A phenylalanine on a helix marks one end of this binding site, on a bacterial DUF2384 domain-containing protein. The site is mostly helical, mixing nonpolar side chains with polar and charged ones, and the binder is an antibody Fv. All structures and changes in binding described here are a model's predictions, not measurements.

The target sequence is: MQSLKNEIITPEMKEIKLMIAQTVAQRNSLKKQMQNWYDEHPREHFPSMRDLMLVDATLSKLDSFYKRLWDYNNL

The starting antibody is: VH: QVQLVQSGAEVKKPGASVKVSCKASGYRFIFSTINWVRQAPGQGLEWMGDINLLLDLIQYDKKFQGRVTMTRDTSISTAYMELSRLRSDDTAVYYCARSIPNYPPSGGMDVWGQGTTVTVSS VL: DIQMTQSPSFLSASVGDRVTITCRASQGIYDRLAWYQQKPEKAPKRLIYAASTLQSGVPSRFSGSGSGTEFTLTISSLQPEDFATYYCQQSNFNGVTFGQGTKLEIK

A model of the two together, with the target as the first chain:
């Protein structure tokens, strides 16, 4: 394959990918908690909605840094 | 080699302030949360607060709210903790410790500084 | 506020023994628990995170288990260098709480 003609992935980029994976796992856990909350409390605001917003902000920052490093090394 | 190196021991009088530095090396500083943890002689670990460098967010344990200030200088990869209005029961070893900058702050603290002894005596 | 209670506070055991230290949270914390070893006059060292994930470089005789409110650190065959104080630690959006510690003496 031509897969060898490929992305430069630095050690720092690998660390960011690991942080992204861990943060996605946290988001999935919070989404499951939110679903369980609304199953039991269908008219009540999910009390951890702010936490979910912060996890999404974390992912946005990590994605931005990864993209900047990818662009620097590959464009 | 990821490393946190802290400033040296301090002796202070009651009512004074102390500022401890924590210099990071071997990784990109903004991809971390810096925690501050103290340990009084013969006692357990006590979390004081953290600074999430990725989101630039700070939280303090309420026991220290109003007396502690956590700051950073990203140009020299250094975090700071300042504790004011010192009293004798603030005598402790103060550690900085790195964690992943996730929310919630999870995974624990994988790299610790060597500790800074602060002695508060009259 | 989440309180973390370790038991026992003090443990004496022989080389080769299997030892178990328990940590109990006052509320559910899922798997957001870490274990630390601290030797005299040294900084703590993380052994386990996410309740059961072994830190790279930590001997396989250490293991963690549990979820929710009850967690266990196990040393399957105690070694002389395992003399230390052990702490559990939770983290949530409100911050971090340590257990009060378990001092392990080797007979």
């Amino acid at each position: 394959m031509q897969s060898l003609k490929n992305e430069i992935i630095t050690p720092e980029m690998k660390e960011i990918k690991l942080m992204i994976a861990q943060t996605v796992a946290q988001r999935n856990s919070l989404k499951k908690q939110m679903q369980n909350w609304y199953d039991e409390h269908p008219r009540e605001h999910f009390p951890s909605m702010r936490d979910l917003m912060l996890v999404d902000a974390t992912l946005s920052k990590l994605d931005s840094f990864y993209k900047r490093l990818w662009d620097y090394n590959n464009l | 080699q990821v490393q946190l190196v802290q400033s040296g021991a301090e002796v202070k009088k009651p009512g004074a302030s102390v500022k401890v530095s924590c210099k990071a090396s071997g990784y990109r500083f903004i991809f971390s949360t810096i925690n501050w943890v103290r340990q009084a002689p013969g006692q357990g670990l006590e979390w004081m607060g953290d600074i999430n460098l990725l989101l630039d967010l700070i939280q303090y344990d309420k026991k220290f709210q109003g007396r502690v200030t956590m700051t950073r200088d990203t140009s020299i990869s250094t975090a700071y903790m300042e504790l004011s209005r010192l009293r004798s029961d603030d005598t402790a070893v103060y550690y900085c410790a790195r964690s992943i900058p996730n929310y919630p702050p999870s995974g624990g603290m994988d790299v610790w500084g060597q500790g800074t002894t602060v002695t508060v005596s009259s | 506020d989440i309180q973390m209670t370790q038991s026992p506070s003090f443990l004496s055991a022989s080389v080769g023994d299997r030892v178990t230290i328990t940590c109990r949270a006052s509320q559910g914390i899922y798997d957001r628990l870490a274990w630390y070893q601290q030797k005299p006059e040294k900084a703590p060292k993380r052994l386990i995170y996410a309740a059961s994930t072994l830190q790279s470089g930590v001997p396989s005789r250490f293991s963690g288990s549990g979820s929710g409110t009850e967690f266990t650190l196990t040393i399957s065959s105690l070694q002389p260098e395992d003399f230390a104080t052990y702490y559990c630690q939770q983290s949530n959006f409100n911050g971090v709480t340590f257990g009060q510690g378990t001092k392990l003496e080797i007979k």

Antibody residues carry H: or L: for the heavy or light chain and are numbered sequentially along each, while target residues have no prefix. At the start, H:Ile30, H:Phe31 and H:Leu54 gather around that phenylalanine, Phe65. The CDR-H3 loop meets Met19, Thr23, Gln26 and the target's own Leu54, and the light chain touches Gln33 and Asp51. Each variant is built on, and compared with, the best design so far, called the incumbent.

What happens with valine in place of H:Leu54?

Predicted binding is weaker, and the starting design remains the incumbent. The leucine, in CDR-H2, rests against Lys61, Leu62 and Phe65, whereas the valine variant cannot be placed reliably on the target. Valine is also nonpolar but is shorter and branches nearer the backbone, so it may fall short of this patch.

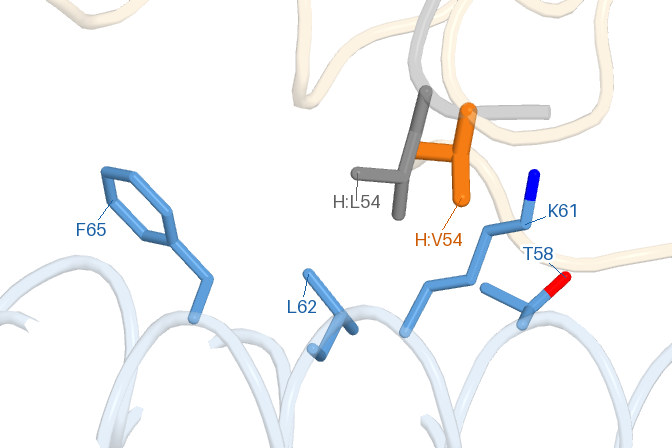
Valine (orange) in place of H:Leu54 (gray), with target residues Thr58, Lys61, Leu62 and Phe65 in blue. These views use one predicted model apiece and draw its polar contacts as dashes; the discussion ignores those that don't recur across predictions.

How does arginine in place of H:Phe31 fare?

This variant is a poorer predicted binder and is set aside. From CDR-H1, the phenylalanine ring touches Glu12, Ile16, Met19 and Phe65. With arginine, no dependable arrangement of the complex emerges. Although Glu12 offers an opposite charge, the rest of the patch is nonpolar and probably suits a charged group badly.

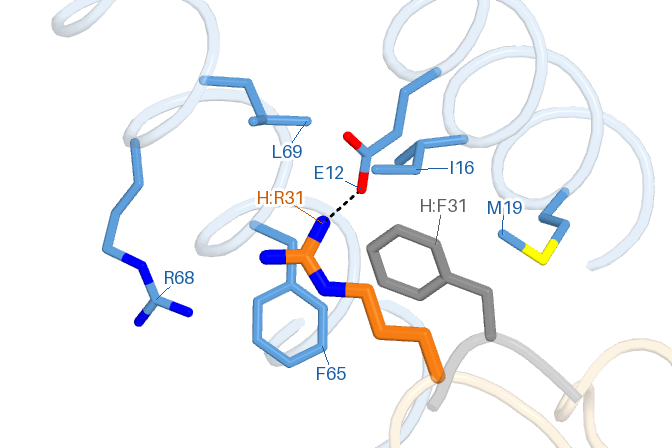
Arginine in place of H:Phe31, near Glu12, Ile16, Met19 and Phe65.

What about phenylalanine in place of H:Leu55, together with arginine in place of H:Ile100?

The pair is predicted to be strongly deleterious, and neither substitution is kept. H:Leu55 in CDR-H2 lies against Ala57 and Lys61, while H:Ile100 in CDR-H3 only grazes Gln22. The variant's position on the target is too uncertain to show new contacts, so the added bulk, the added charge or both could be responsible.

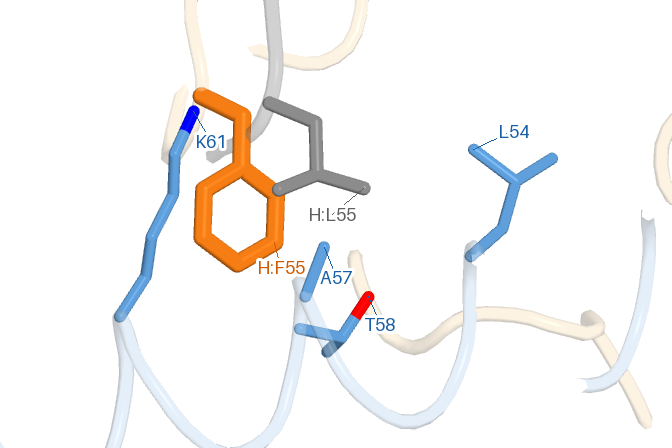
Phenylalanine in place of H:Leu55, beside the target's Leu54, Ala57, Thr58 and Lys61.

What follows from arginine in place of H:Leu55 and proline in place of H:Leu57?

Predicted binding is much weaker, so both leucines stay. In the incumbent, H:Leu55 meets Ala57 and Lys61, and H:Leu57 brushes the target's Leu54. The variant has no trustworthy placement. Arginine might be repelled by Lys61, and proline might distort the CDR-H2 backbone, but their effects cannot be separated.

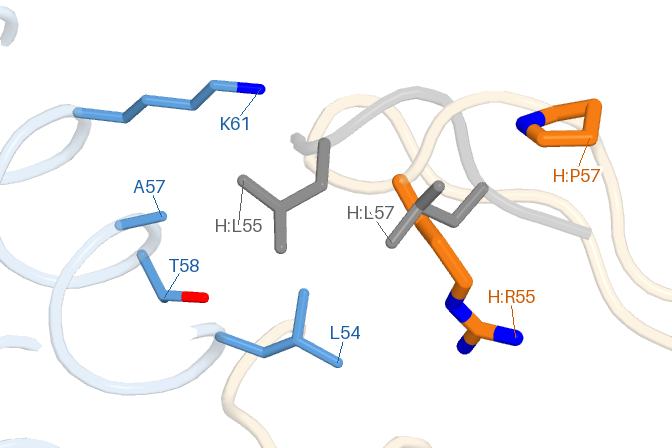
Arginine in place of H:Leu55 and proline in place of H:Leu57, with the target's Leu54, Ala57, Thr58 and Lys61.

What does tyrosine in place of H:Leu54 do?

It makes a far poorer predicted binder and is dropped. Where leucine fits against Lys61, Leu62 and Phe65, tyrosine leaves the modelled complex unsettled. One possibility is that its hydroxyl tip reaches too far or is buried without a hydrogen-bonding partner.

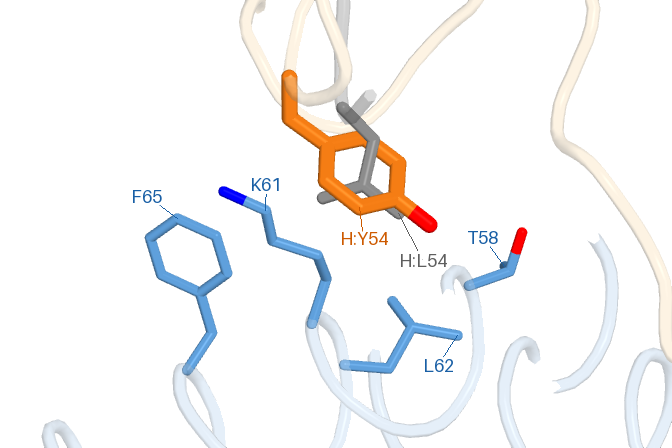
Tyrosine in place of H:Leu54, overlaid on the earlier design's complex, with Thr58, Lys61, Leu62 and Phe65.

And asparagine in place of H:Ser106?

The substitution is predicted to be neutral, and the incumbent stands. The serine, in CDR-H3, hydrogen-bonds to Gln26, which the asparagine only skims. H:Phe31 also loses touch with Glu12. Neither lost contact appears essential.

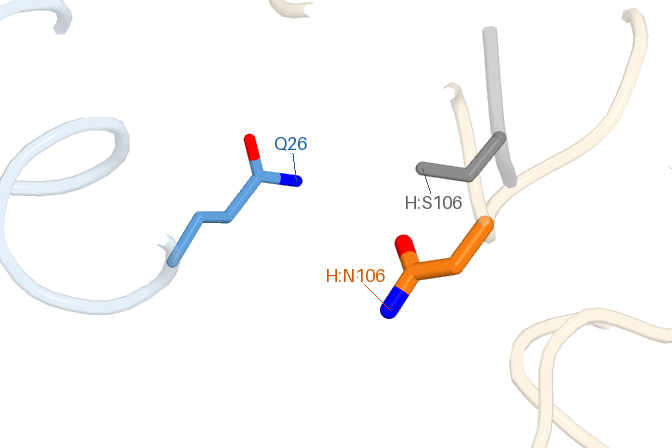
Asparagine in place of H:Ser106 beside Gln26, with the old binder overlaid on the new complex.

What is the effect of histidine in place of H:Leu55?

Predicted binding is about the same, so leucine is retained. Histidine keeps the contact with Ala57, trades Lys61 for the target's Leu54, and uses its polar ring to hydrogen-bond to Thr58. Nearby, H:Phe31 gains Lys61 and Leu62, H:Leu54 shifts from Leu62 to Thr58, and both H:Arg28 and H:Phe31 stop packing against Glu12. The gains and losses seem to cancel.

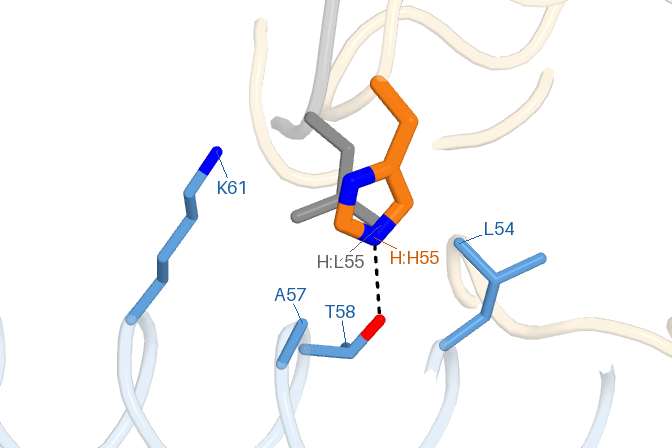
Histidine in place of H:Leu55, among the target's Leu54, Ala57, Thr58 and Lys61.

How do threonine in place of H:Phe31 and glutamate in place of H:Leu55 fare together?

They are predicted to be highly deleterious and are discarded. The original side chains cover Glu12, Ile16, Met19 and Phe65 on one hand and Ala57 and Lys61 on the other, while the variant yields no credible complex. Both replacements are more polar, so lost nonpolar packing is a plausible cause, though neither can be blamed alone.

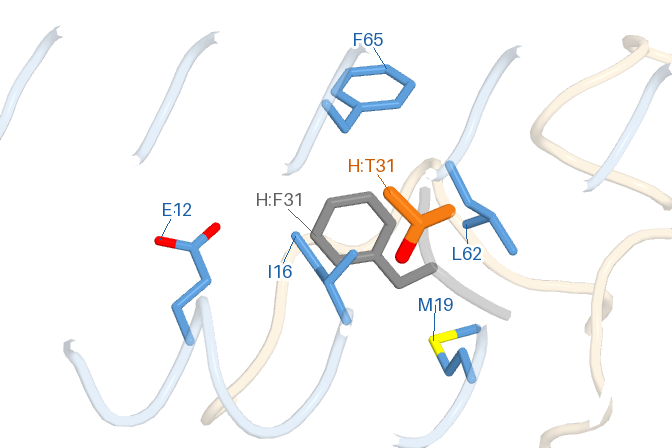
Threonine in place of H:Phe31, with Glu12, Ile16, Met19, Leu62 and Phe65.

What happens with isoleucine in place of H:Pro104?

Predicted binding is stronger, and this variant becomes the incumbent. The proline, in CDR-H3, leans on Gln26 and hydrogen-bonds to it through the backbone. Isoleucine instead meets the target's Leu54, a natural partner for a nonpolar side chain.

The light chain shifts too. L:Arg32 gains a hydrogen bond to Ser48 and a salt bridge with Asp51, and L:Phe93 moves from Asp51 to Pro47, while in the heavy chain H:Phe31 leaves Glu12. Removing proline's backbone constraint may let the loop and its neighbours settle more favorably.

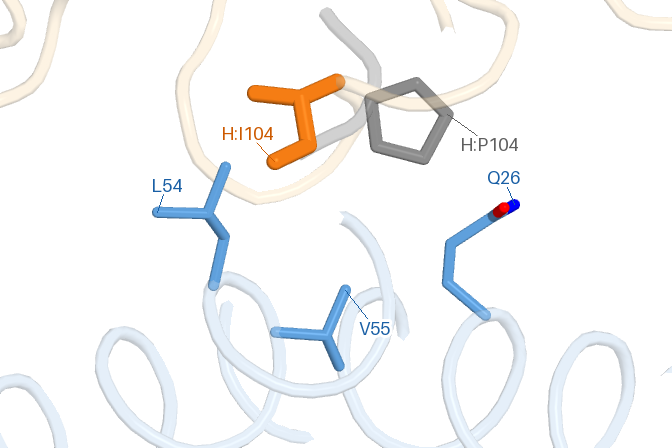
Isoleucine in place of H:Pro104, with the target's Gln26, Leu54 and Val55.

What does aspartate in place of H:Gln59 do?

It is predicted to be neutral and is not carried forward. The glutamine, in CDR-H2, just reaches Arg50, and the aspartate makes no consistent target contact. An acid could in principle pair with that arginine, but this one may be too short.

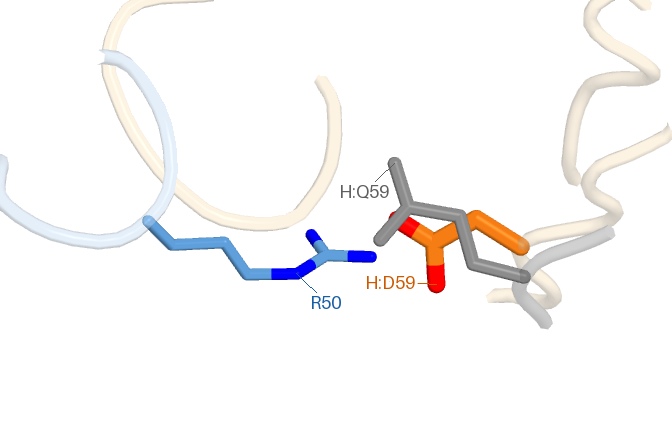
Aspartate in place of H:Gln59, shown with Arg50.

What about proline in place of H:Asn102, along with glutamine in place of H:Ser106?

The variant is a better predicted binder and takes over as incumbent, keeping H:Ile104. Beforehand, H:Asn102 lies against Met19 and Thr23 and hydrogen-bonds to Gln22 and the Met19 backbone, while H:Ser106 no longer has a lasting contact. Now the proline sits against Thr58 and the longer glutamine reaches Gln26.

H:Ile100 and H:Pro101 also close onto Met19, and H:Pro101 onto Gln22, although L:Phe93 leaves Pro47. Broader packing by CDR-H3 may outweigh the lost hydrogen bonds, but the credit belongs to the pair.

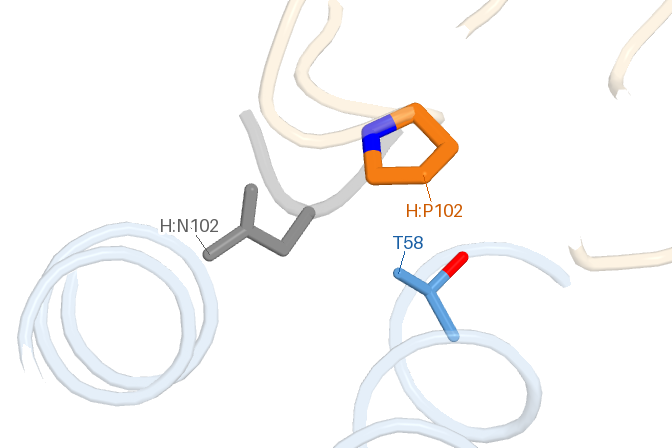
Proline in place of H:Asn102 beside Thr58, with the old binder overlaid on the new complex.

What follows from phenylalanine in place of H:Leu54 and leucine in place of H:Pro105?

Predicted binding is essentially unchanged, and the incumbent stays. Phenylalanine covers Thr58, Lys61, Leu62 and Phe65, as H:Leu54 does, and adds a backbone hydrogen bond to Lys61. In CDR-H3, the new leucine keeps proline's contacts with Gln26 and Asp51 and reaches Leu30. Both it and H:Tyr103 form backbone hydrogen bonds to Gln26. Perhaps offsetting this, H:Phe31 loses Leu62 and H:Gln106 loses its packing against Gln26.

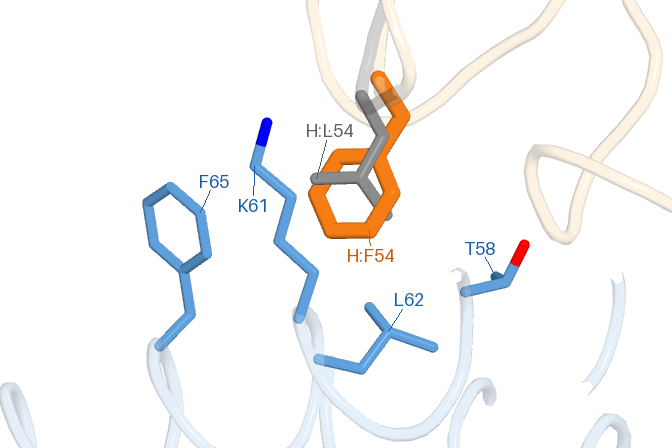
Phenylalanine in place of H:Leu54, with Thr58, Lys61, Leu62 and Phe65.

And leucine in place of H:Pro105 on its own?

Alone, it is predicted to be deleterious, so proline is kept. The leucine holds Asp51 but exchanges Gln26 for Val55. H:Pro102 moves from Thr58 to Gln22 and Gln26, H:Ile100 loses Met19, and H:Pro101 loses Gln22, though H:Leu55 gains Lys61. H:Pro105 may therefore help hold the loop's shape, and H:Phe54 seems to compensate for its loss in the previous variant.

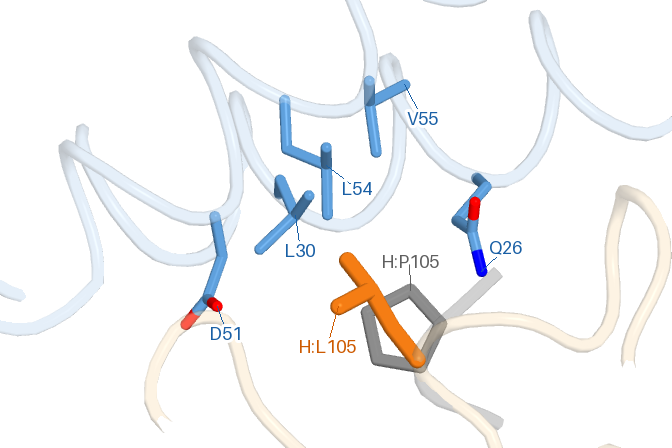
Leucine in place of H:Pro105, near the target's Gln26, Leu30, Asp51, Leu54 and Val55.

How does phenylalanine in place of H:Leu54 fare with tyrosine in place of L:Asn92?

Predicted binding is far weaker, and neither is adopted. Phenylalanine again keeps leucine's partners and hydrogen-bonds to Lys61 through the backbone. In CDR-L3, asparagine's faint contact with Asp51 gives way to tyrosine lying against Ser48. H:Gln106 gains a hydrogen bond to Gln26, but L:Phe93 loses Arg50, H:Ile100 loses Met19 and H:Phe31 loses Leu62. The bulky tyrosine is a reasonable suspect, although neither substitution is tested alone.

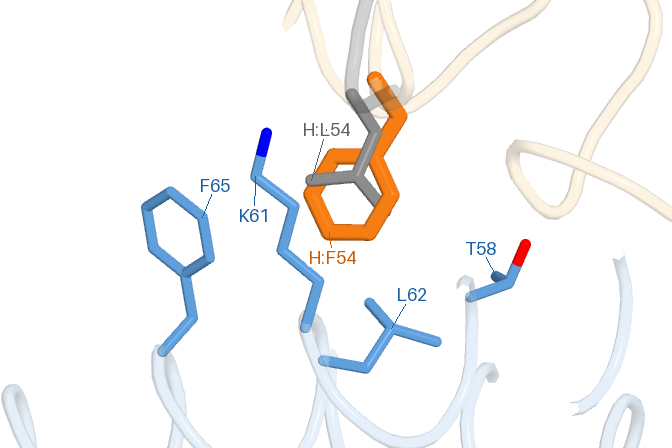
Phenylalanine in place of H:Leu54 in this variant, beside Thr58, Lys61, Leu62 and Phe65.

What is the effect of isoleucine in place of H:Phe31 with threonine in place of L:Tyr30?

The combination is predicted to be neutral, leaving the incumbent as it is. Isoleucine retains Ile16, Met19 and Phe65 but not Leu62. In CDR-L1, threonine gives up tyrosine's contact with Gln33, and L:Arg32 loses its hydrogen bond there. Phe65 gains H:Arg28 as a neighbour while losing H:Ile30 and H:Leu54. This suggests that nonpolar character matters more than a ring at H:31, and that the Gln33 contacts are dispensable.

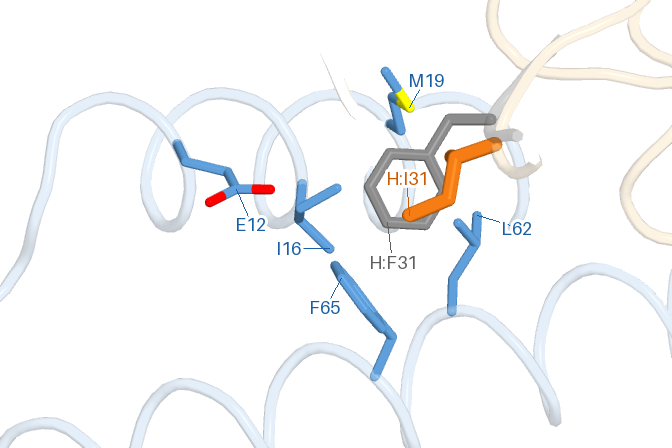
Isoleucine in place of H:Phe31, with Glu12, Ile16, Met19, Leu62 and Phe65.

What happens with glycine in place of H:Leu54?

The result is a much poorer predicted binder, and leucine stays. Glycine has no side chain to lay against Thr58, Lys61, Leu62 and Phe65, and the model finds no convincing fit for the variant. The likely cost is an emptied nonpolar patch, perhaps along with a floppier loop.

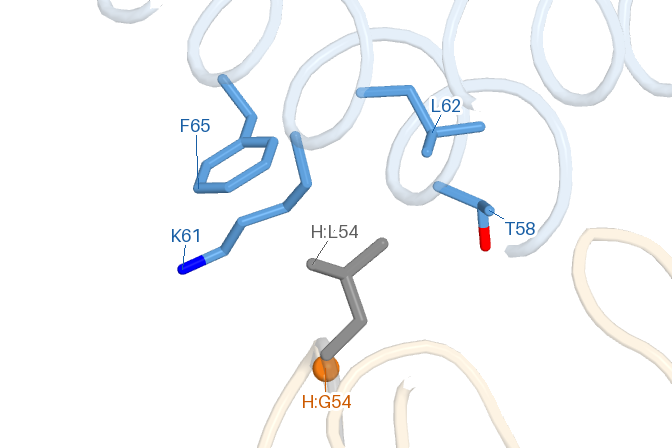
Glycine in place of H:Leu54, near Thr58, Lys61, Leu62 and Phe65.

What about asparagine in place of H:Ile30 and lysine in place of L:Phe93?

Predicted binding is weaker, and the pair is rejected. In CDR-H1, asparagine loses isoleucine's hold on Phe65. In CDR-L3, phenylalanine rests on Arg50 and Asp51, with a backbone hydrogen bond to the latter, whereas lysine merely brushes them and Pro47. H:Leu54 also leaves Phe65 and H:Pro105 leaves Asp51. New contacts of H:Arg28 with Phe65, H:Leu55 with Lys61 and H:Gln106 with Gln26 apparently do not make up for this, and either substitution could be the cause.

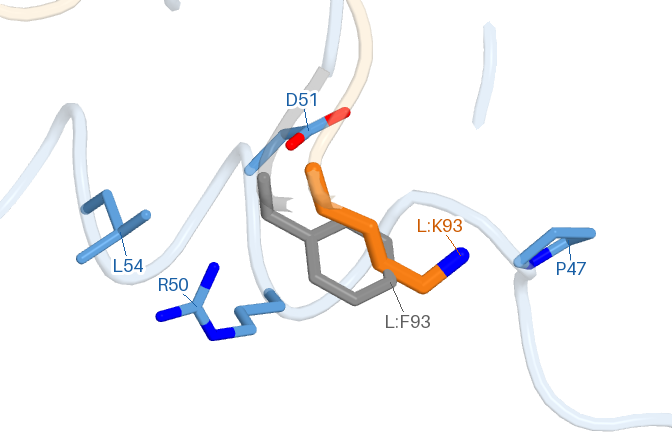
Lysine in place of L:Phe93, with the target's Pro47, Arg50, Asp51 and Leu54.

Which design comes out best overall?

It has isoleucine in place of H:Pro104, proline in place of H:Asn102 and glutamine in place of H:Ser106, all in CDR-H3. Its predicted binding is far stronger than the starting antibody's, and its interface is modelled with confidence.

Its sequence is: VH: QVQLVQSGAEVKKPGASVKVSCKASGYRFIFSTINWVRQAPGQGLEWMGDINLLLDLIQYDKKFQGRVTMTRDTSISTAYMELSRLRSDDTAVYYCARSIPPYIPQGGMDVWGQGTTVTVSS VL: DIQMTQSPSFLSASVGDRVTITCRASQGIYDRLAWYQQKPEKAPKRLIYAASTLQSGVPSRFSGSGSGTEFTLTISSLQPEDFATYYCQQSNFNGVTFGQGTKLEIK

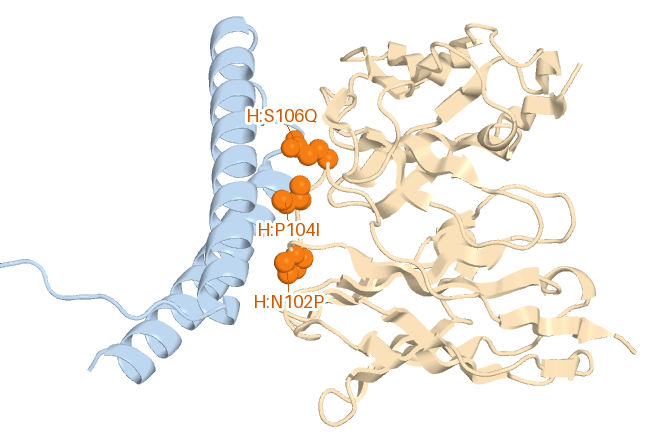
The whole final complex, with the target pale blue, the binder pale orange and the side chains that differ from the start as orange spheres.

What does this target want from a binder?

Around Phe65, the predictions favor nonpolar side chains of a fitting size. Leucine suits H:54, and phenylalanine is tolerated there in one pairing but not another. H:31 favors a hydrophobic residue against Ile16 and Met19, while H:55 accepts leucine or histidine.

In CDR-H3, they favor close packing: H:Ile100 and H:Pro101 on Met19, H:Ile104 now on Thr23, H:Pro105 on Gln26 and Asp51, and the pair H:Pro102 and H:Gln106 on Thr58 and Gln26. Asp51 is also held by aromatic H:Tyr103 and L:Phe93 and by a salt bridge from L:Arg32, and H:Arg28 pairs with Glu12, though none of these is tested alone.

The predictions argue against glycine, valine or tyrosine at H:54, arginine at H:31 and leucine alone at H:105. With less certainty, because the evidence comes from paired substitutions, they also disfavor charge or phenylalanine at H:55, tyrosine at L:92, and polar or charged replacements for H:Ile30 and L:Phe93.